Client: The target is a helix-turn-helix domain protein from Bacteroidota, and the site of interest spans several helices and their connecting loops.

The target sequence is: MERIENNSDYYIALSKIESFIARGFDNLSVKETKELETLSLLVEQFETDKYPMPMQASITDVLQNIMHEKKMNKSQLSAFLEIPNSTLSSILNGKKKINMGIAKKLHSKLHIDGNLILETV

The starting nanobody is: QVQLVESGGGLVQAGGSLRLSCAASRYTLNLLSAAWFRRAPGKEREFVAAISQSGGRTYYADSVKGRFTISRDHAKNTVSLQMNSLRPEDTAVYYCAIPISIYEGELYGRADYWGQGTRVTVSA

Here is the predicted structure of the unmutated complex.
Amino acid sequence: MERIENNSDYYIALSKIESFIARGFDNLSVKETKELETLSLLVEQFETDKYPMPMQASITDVLQNIMHEKKMNKSQLSAFLEIPNSTLSSILNGKKKINMGIAKKLHSKLHIDGNLILETV
Amino acid sequence: QVQLVESGGGLVQAGGSLRLSCAASRYTLNLLSAAWFRRAPGKEREFVAAISQSGGRTYYADSVKGRFTISRDHAKNTVSLQMNSLRPEDTAVYYCAIPISIYEGELYGRADYWGQGTRVTVSA
């Protein structure tokens, strides 16, 4: 695999990495070890490209990136999420933490990874 | 099979520091991402920190962000966790792990290889 262009490629790459690990690193040829290194870097690149903000980015940073990419303002996003505009503004300014109700809406309506949401609450 | 060996645990006073290290046989840590997890008495294993294969991306649980720093040294094939401003709630067995993916959503409890753990005790 030379590139990861979509989620299908991504999961194929993860599956190959897992198969190499399961065989044991001592049982890999020089060629297979290089392939493992390449796949690991491709996975890292895809994850970096999919989430261009730093991986330490807060949920606030993720929401701001979504608004930019989808050309939504705060009012449009708060209406889509079915939360008050003042609540969204407070979350974006770091003055209010995300509760479980808001977390469920982020996951279900924006398809934000649930584990990312849980690590920021 | 890969064997991960943690070291650097011990007893420390609150506010103190410890540096944990993880080493692997052969080149294992250089080829993949790495992570630290911990298990406090009576609790489930929880994510602490992760570092990408290249070292260019790091991840931290909110409970340790700003106090702990994960780093790696490809020349030594090691991953380290610098733990500063330690608190009694940081008391746990700390495990080095090789997760399937370091993408934030995929680190929880799913790692292909785990070490035996190193105990950290933080006294009040």
């Amino acid at each position: 695999m030379e590139r990861i262009e979509n989620n299908s490629d991504y999961y194929i790459a993860l599956s190959k990495i897992e198969s190499f690990i399961a065989r044991g690193f001592d049982n890999l040829s020089v060629k297979e070890t290089k392939e493992l290194e390449t796949l690991s870097l491709l996975v890292e690149q895809f994850e970096t490209d999919k989430y261009p903000m730093p991986m330490q980015a807060s949920i606030t940073d993720v929401l701001q990136n979504i608004m930019h990419e989808k050309k939504m303002n705060k009012s449009q996003l708060s209406a889509f999420l079915e939360i008050p505009n003042s609540t969204l503004s407070s979350i974006l300014n770091g003055k209010k933490k995300i509760n479980m109700g808001i977390a469920k809406k982020l996951h279900s309506k924006l398809h934000i990874d649930g584990n990312l949401i849980l690590e920021t609450v | 099979q890969v064997q991960l060996v943690e070291s650097g645990g011990g007893l420390v006073q609150a506010g103190g520091s410890l540096r944990l290290s993880c080493a692997a046989s052969r080149y294992t840590l250089n080829l993949l991402s790495a992570a630290w997890f911990r298990r406090a008495p009576g609790k489930e294993r929880e994510f602490v920190a992760a570092i990408s294969q290249s070292g260019g991306r790091t991840y931290y649980a909110d409970s340790v962000k700003g106090r702990f720093t994960i780093s790696r040294d490809h020349a030594k094939n090691t991953v380290s966790l610098q733990m500063n401003s330690l608190r009694p709630e940081d008391t746990a067995v700390y495990y080095c792990a090789i997760p399937i993916s370091i993408y934030e959503g995929e680190l929880y409890g799913r790692a292909d290889y785990w070490g035996q753990g190193t105990r950290v005790t933080v006294s009040a």

What does that site offer?

Consultant: It mixes acidic residues, such as target E18, E44, E47 and D61, with nonpolar ones, such as L14, I21 and F25. Numbering runs sequentially along each chain, without an antibody scheme. Every structure and binding effect here is computed, not measured, and may be mistaken.

Client: How does R to H at position 57, in the binder's CDR2, fare?

Consultant: The calculation is indifferent. Neither the start nor this variant has a reliable placement on the target, so there are no contacts to compare. The start remains the baseline, the best design so far.

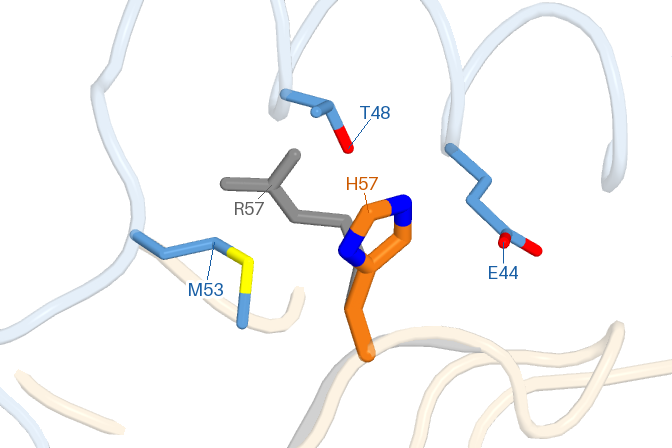
R to H at position 57 is shown with the old side chain gray, the new one orange, and target E44, T48 and M53 blue. The close-ups each come from a single predicted structure, whose polar contacts are dashed; the text goes by what most predictions agree on, which may be fewer bonds.

Client: And S to T at position 52, also in CDR2?

Consultant: It comes out about level. Threonine keeps the hydroxyl and adds a methyl, but the placement stays uncertain and the baseline stands.

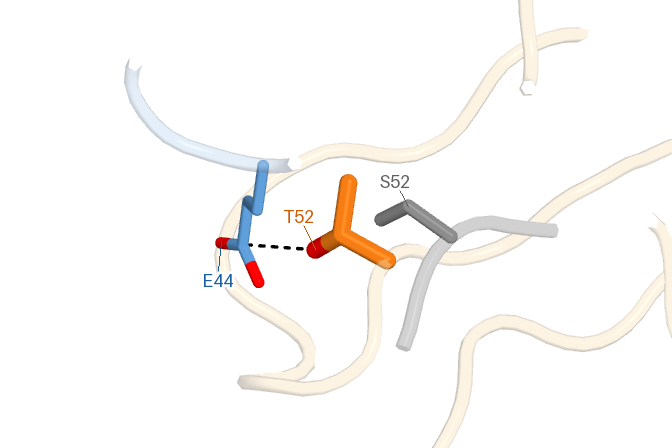
S to T at position 52 appears with target E44.

Client: What about R to N at position 57?

Consultant: Again there is no preference, and the change is dropped. Like histidine, this shorter polar residue leaves the binding mode unresolved.

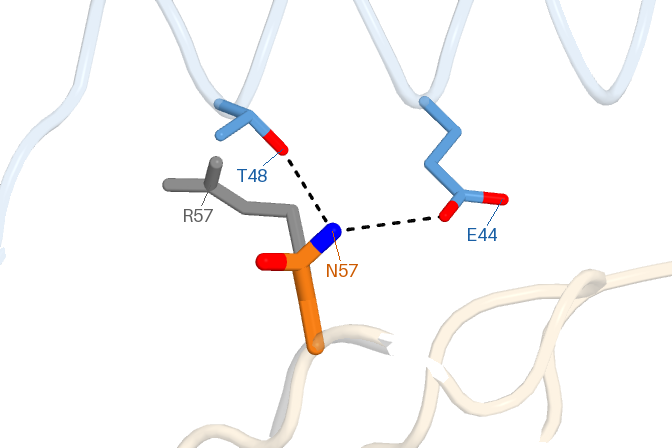
R to N at position 57 is drawn with target E44 and T48.

Client: Suppose Q to R at position 53 in CDR2 joins I to L at position 102 and R to L at position 110 in CDR3?

Consultant: The combination roughly ties with the baseline, which stays. Moving a positive charge between loops in this way yields no dependable complex.

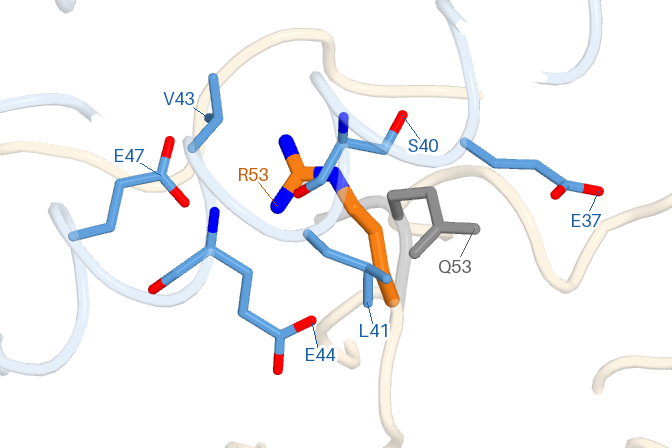
Q to R at position 53 is shown with target residues including S40, L41 and E44.

Client: What does Y to P at position 108, in CDR3, do?

Consultant: It makes little difference and is not kept. An aromatic ring gives way to a backbone constraint, with the docking still undefined.

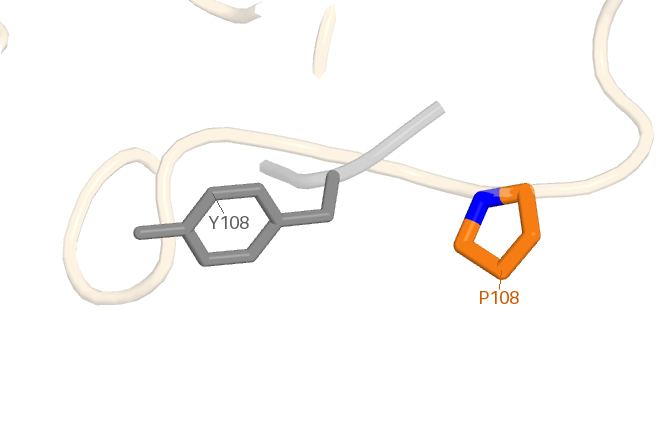
Y to P at position 108 has no target residue near enough to draw.

Client: And I to P at position 100, in the same loop?

Consultant: This is favored by the calculation and becomes the baseline. The nanobody now has a credible placement, with its P100 resting against target I17, E18 and I21 on one helix. Proline restricts the backbone, so it may hold CDR3 in a shape that suits this surface.

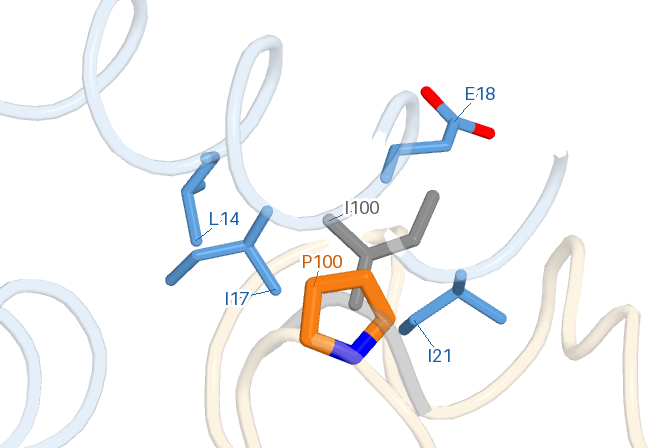
I to P at position 100 appears with target L14, I17, E18 and I21.

Client: How about S to R at position 54, P to N at position 100 and Y to I at position 103 together?

Consultant: The calculation disfavors them, so the baseline holds. There, binder S54 in CDR2 hydrogen bonds to target E44, P100 meets the helix, and binder Y103 in CDR3 lies against target E47 and Y51. The variant replaces all three and loses its reliable placement, so no single change can be blamed.

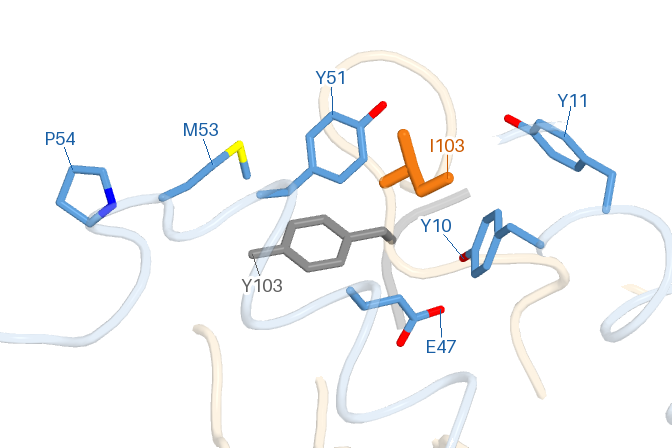
Y to I at position 103 is drawn with target residues including Y10, E47 and Y51.

Client: What about S to T at position 54 alone?

Consultant: It is disfavored and dropped. Binder S54 engages target E44 through both backbone and side chain, whereas with threonine the whole complex becomes uncertain. Threonine could offer the same bonds, so the contacts do not explain this.

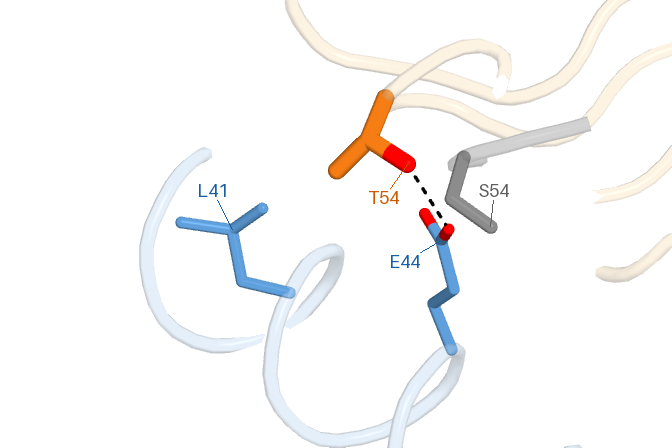
S to T at position 54 appears with target L41 and E44.

Client: And S to T at position 54 with I to F at position 102 and Y to R at position 103?

Consultant: The calculation strongly favors this set, and all three enter the baseline. Binder R103 preserves tyrosine's packing against target E47 and Y51, and adds a backbone hydrogen bond to E47, a hydrogen bond to the Q56 backbone and a salt bridge with D61. A long side chain with a positive tip plausibly suits this acidic patch. Binder T54 keeps both bonds to target E44 and adds packing, while binder F102, like isoleucine, only grazes target E47.

The nanobody also shifts. Its E104 and Y108 reach target N65, while its Y60, R67 and R87 let go of target Q56, N65 and E69, respectively. Arginine is a tempting explanation, especially as threonine alone is disfavored, but no variant isolates it.

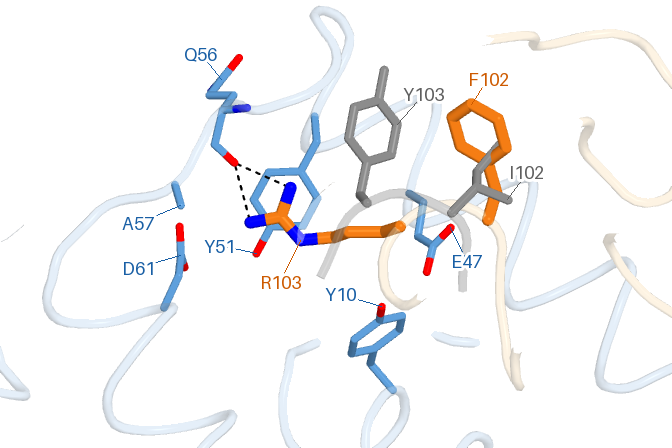
Y to R at position 103 and I to F at position 102 are shown with target residues including E47, Y51, Q56 and D61.

Client: What happens with Y to V at position 59, P to G at position 100 and R to N at position 110?

Consultant: That variant is heavily disfavored and set aside. In the baseline, binder Y59 in CDR2 lies on target P54 and M55, binder P100 touches target E18, and binder R110 forms salt bridges with target E18 and E69. The variant has no trustworthy placement. A lost ring, a looser loop and a missing charge could each contribute.

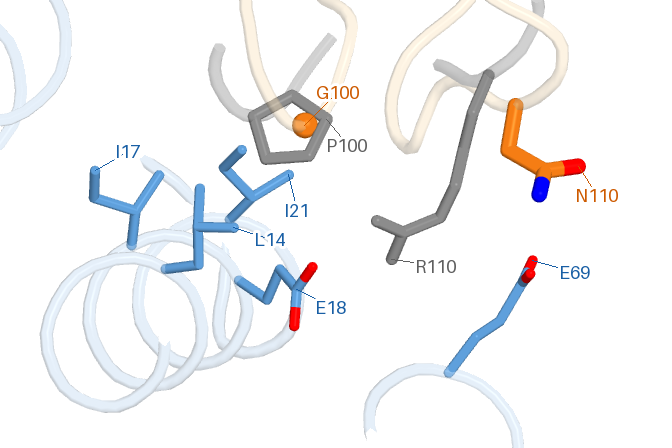
P to G at position 100 and R to N at position 110 appear with target residues including E18, I21 and E69.

Client: How does Q to R at position 53 do by itself?

Consultant: It is strongly disfavored, so glutamine stays. Binder Q53 packs against target L41 and makes a backbone hydrogen bond to E44, while arginine leaves the docking unresolved. Its bulk may fit poorly despite the nearby acids. The earlier combination containing it had no settled interface to lose.

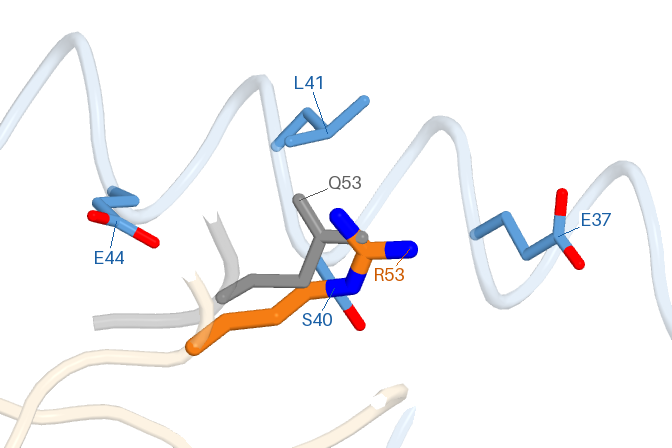
Q to R at position 53 is drawn with target E37, S40, L41 and E44.

Client: And E to K at position 106, in CDR3?

Consultant: The calculation disfavors it by a wide margin, leaving the baseline intact. Binder E106 sits against target P54 and M55 and hydrogen bonds to the M55 backbone, but lysine finds no lasting partner. Binder Q53 and Y113 gain contacts elsewhere, and binder V2 loses its bond to target D26. Local fit seems to matter more here than the site's overall acidity.

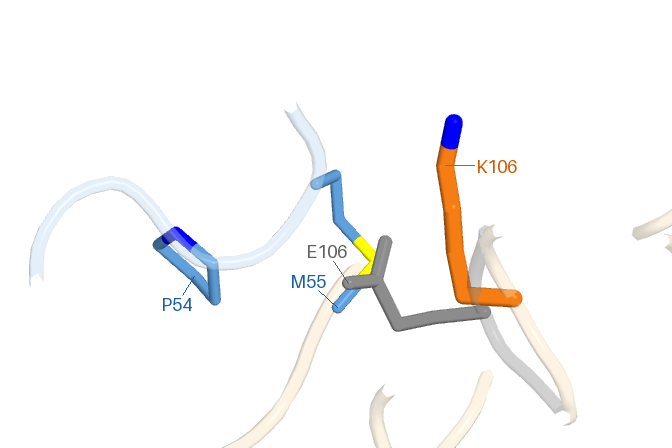
E to K at position 106 appears with target P54 and M55.

Client: What about L to M at position 31, in CDR1?

Consultant: Methionine is disfavored, and leucine stays. Both touch target L36 and E37 and make a backbone hydrogen bond to S40, and methionine also reaches T33. Binder R103 picks up target M55, while binder V2 loses its bond to target D26. The added contacts do not pay off, perhaps because flexible methionine is costlier to hold in place.

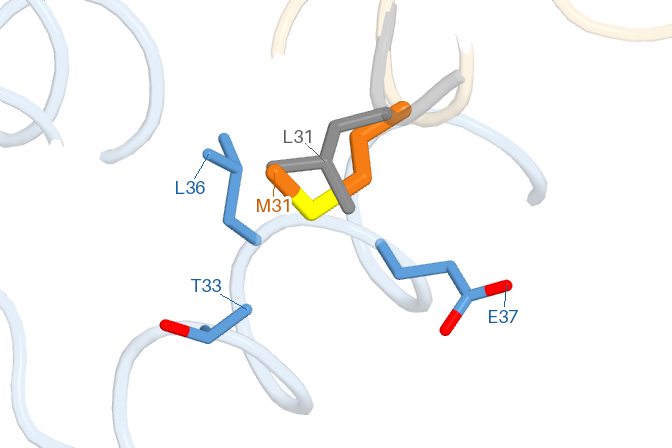
L to M at position 31 is shown with target T33, L36 and E37.

Client: And E to L at position 104, in CDR3?

Consultant: The calculation favors it, making it the new baseline. Leucine gives up glutamate's hydrogen bond to target N65 but still meets target L14, and binder R110 gains packing against target E18. A nonpolar side chain probably suits L14 better, and removing a negative charge near an acidic surface may help.

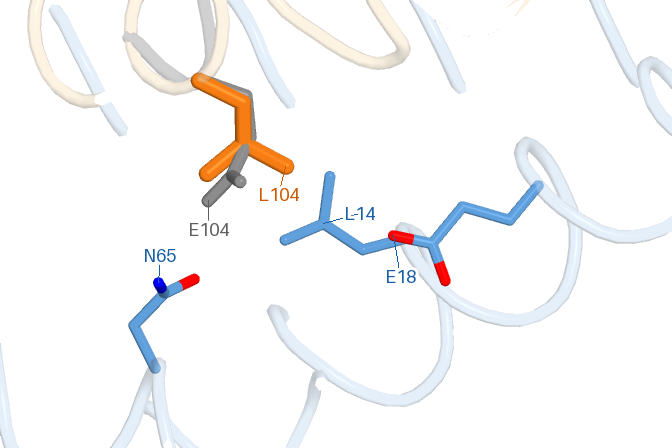
E to L at position 104 is drawn with target L14, E18 and N65.

Client: What does D to N at position 112, also in CDR3, do?

Consultant: It is sharply disfavored and not kept. Asparagine removes a like-charge pairing with target E18 and still touches I21, so the local contacts do not explain the result. Farther away, binder R57, Y59 and F102 gain contacts, but binder Q1 and V2 lose their backbone bonds to target D26, and binder L31 leaves target T33. That rearrangement may be the cost.

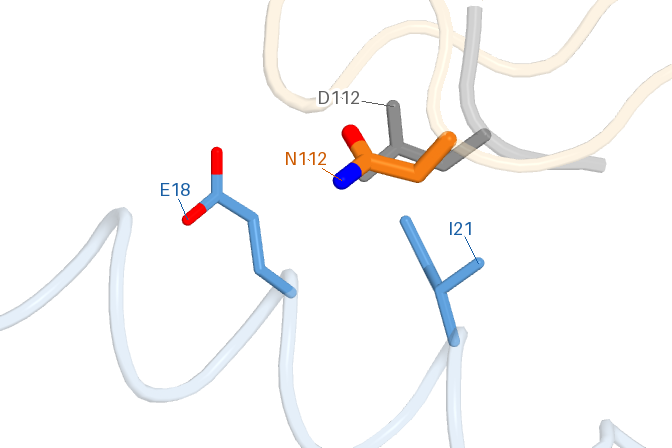
D to N at position 112 appears with target E18 and I21.

Client: Which design comes out best overall?

Consultant: The one carrying T54, P100, F102, R103 and L104. It is strongly favored over the start, with a confidently predicted interface.

Its sequence is: QVQLVESGGGLVQAGGSLRLSCAASRYTLNLLSAAWFRRAPGKEREFVAAISQTGGRTYYADSVKGRFTISRDHAKNTVSLQMNSLRPEDTAVYYCAIPPSFRLGELYGRADYWGQGTRVTVSA

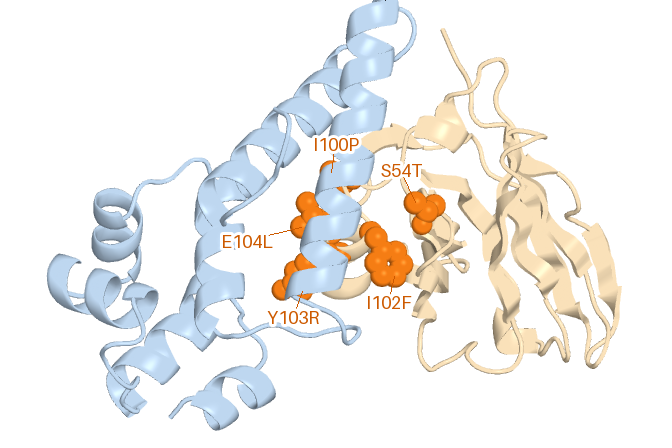
The final complex shows the target in pale blue and the binder in pale orange, with side chains that differ from the start as orange spheres.

Client: So what does this target want from a binder?

Consultant: The predictions favor a CDR3 with proline at 100 against the helix bearing target E18, and nonpolar leucine at 104 beside target L14. They favor designs with arginine at 103 reaching target D61 and arginine at 110 reaching target E18 and E69, though neither is tested alone. In CDR2, the preferred design offers target E44 small hydroxyl side chains at 52 and 54, and lays the ring of Y59 on target P54 and M55.

The predictions argue against choosing by charge alone: arginine at 53, lysine at 106 and asparagine at 112 all do far worse than binder Q53, E106 and D112. Even conservative changes, such as methionine at 31 or threonine at 54 without its companions, carry a predicted cost.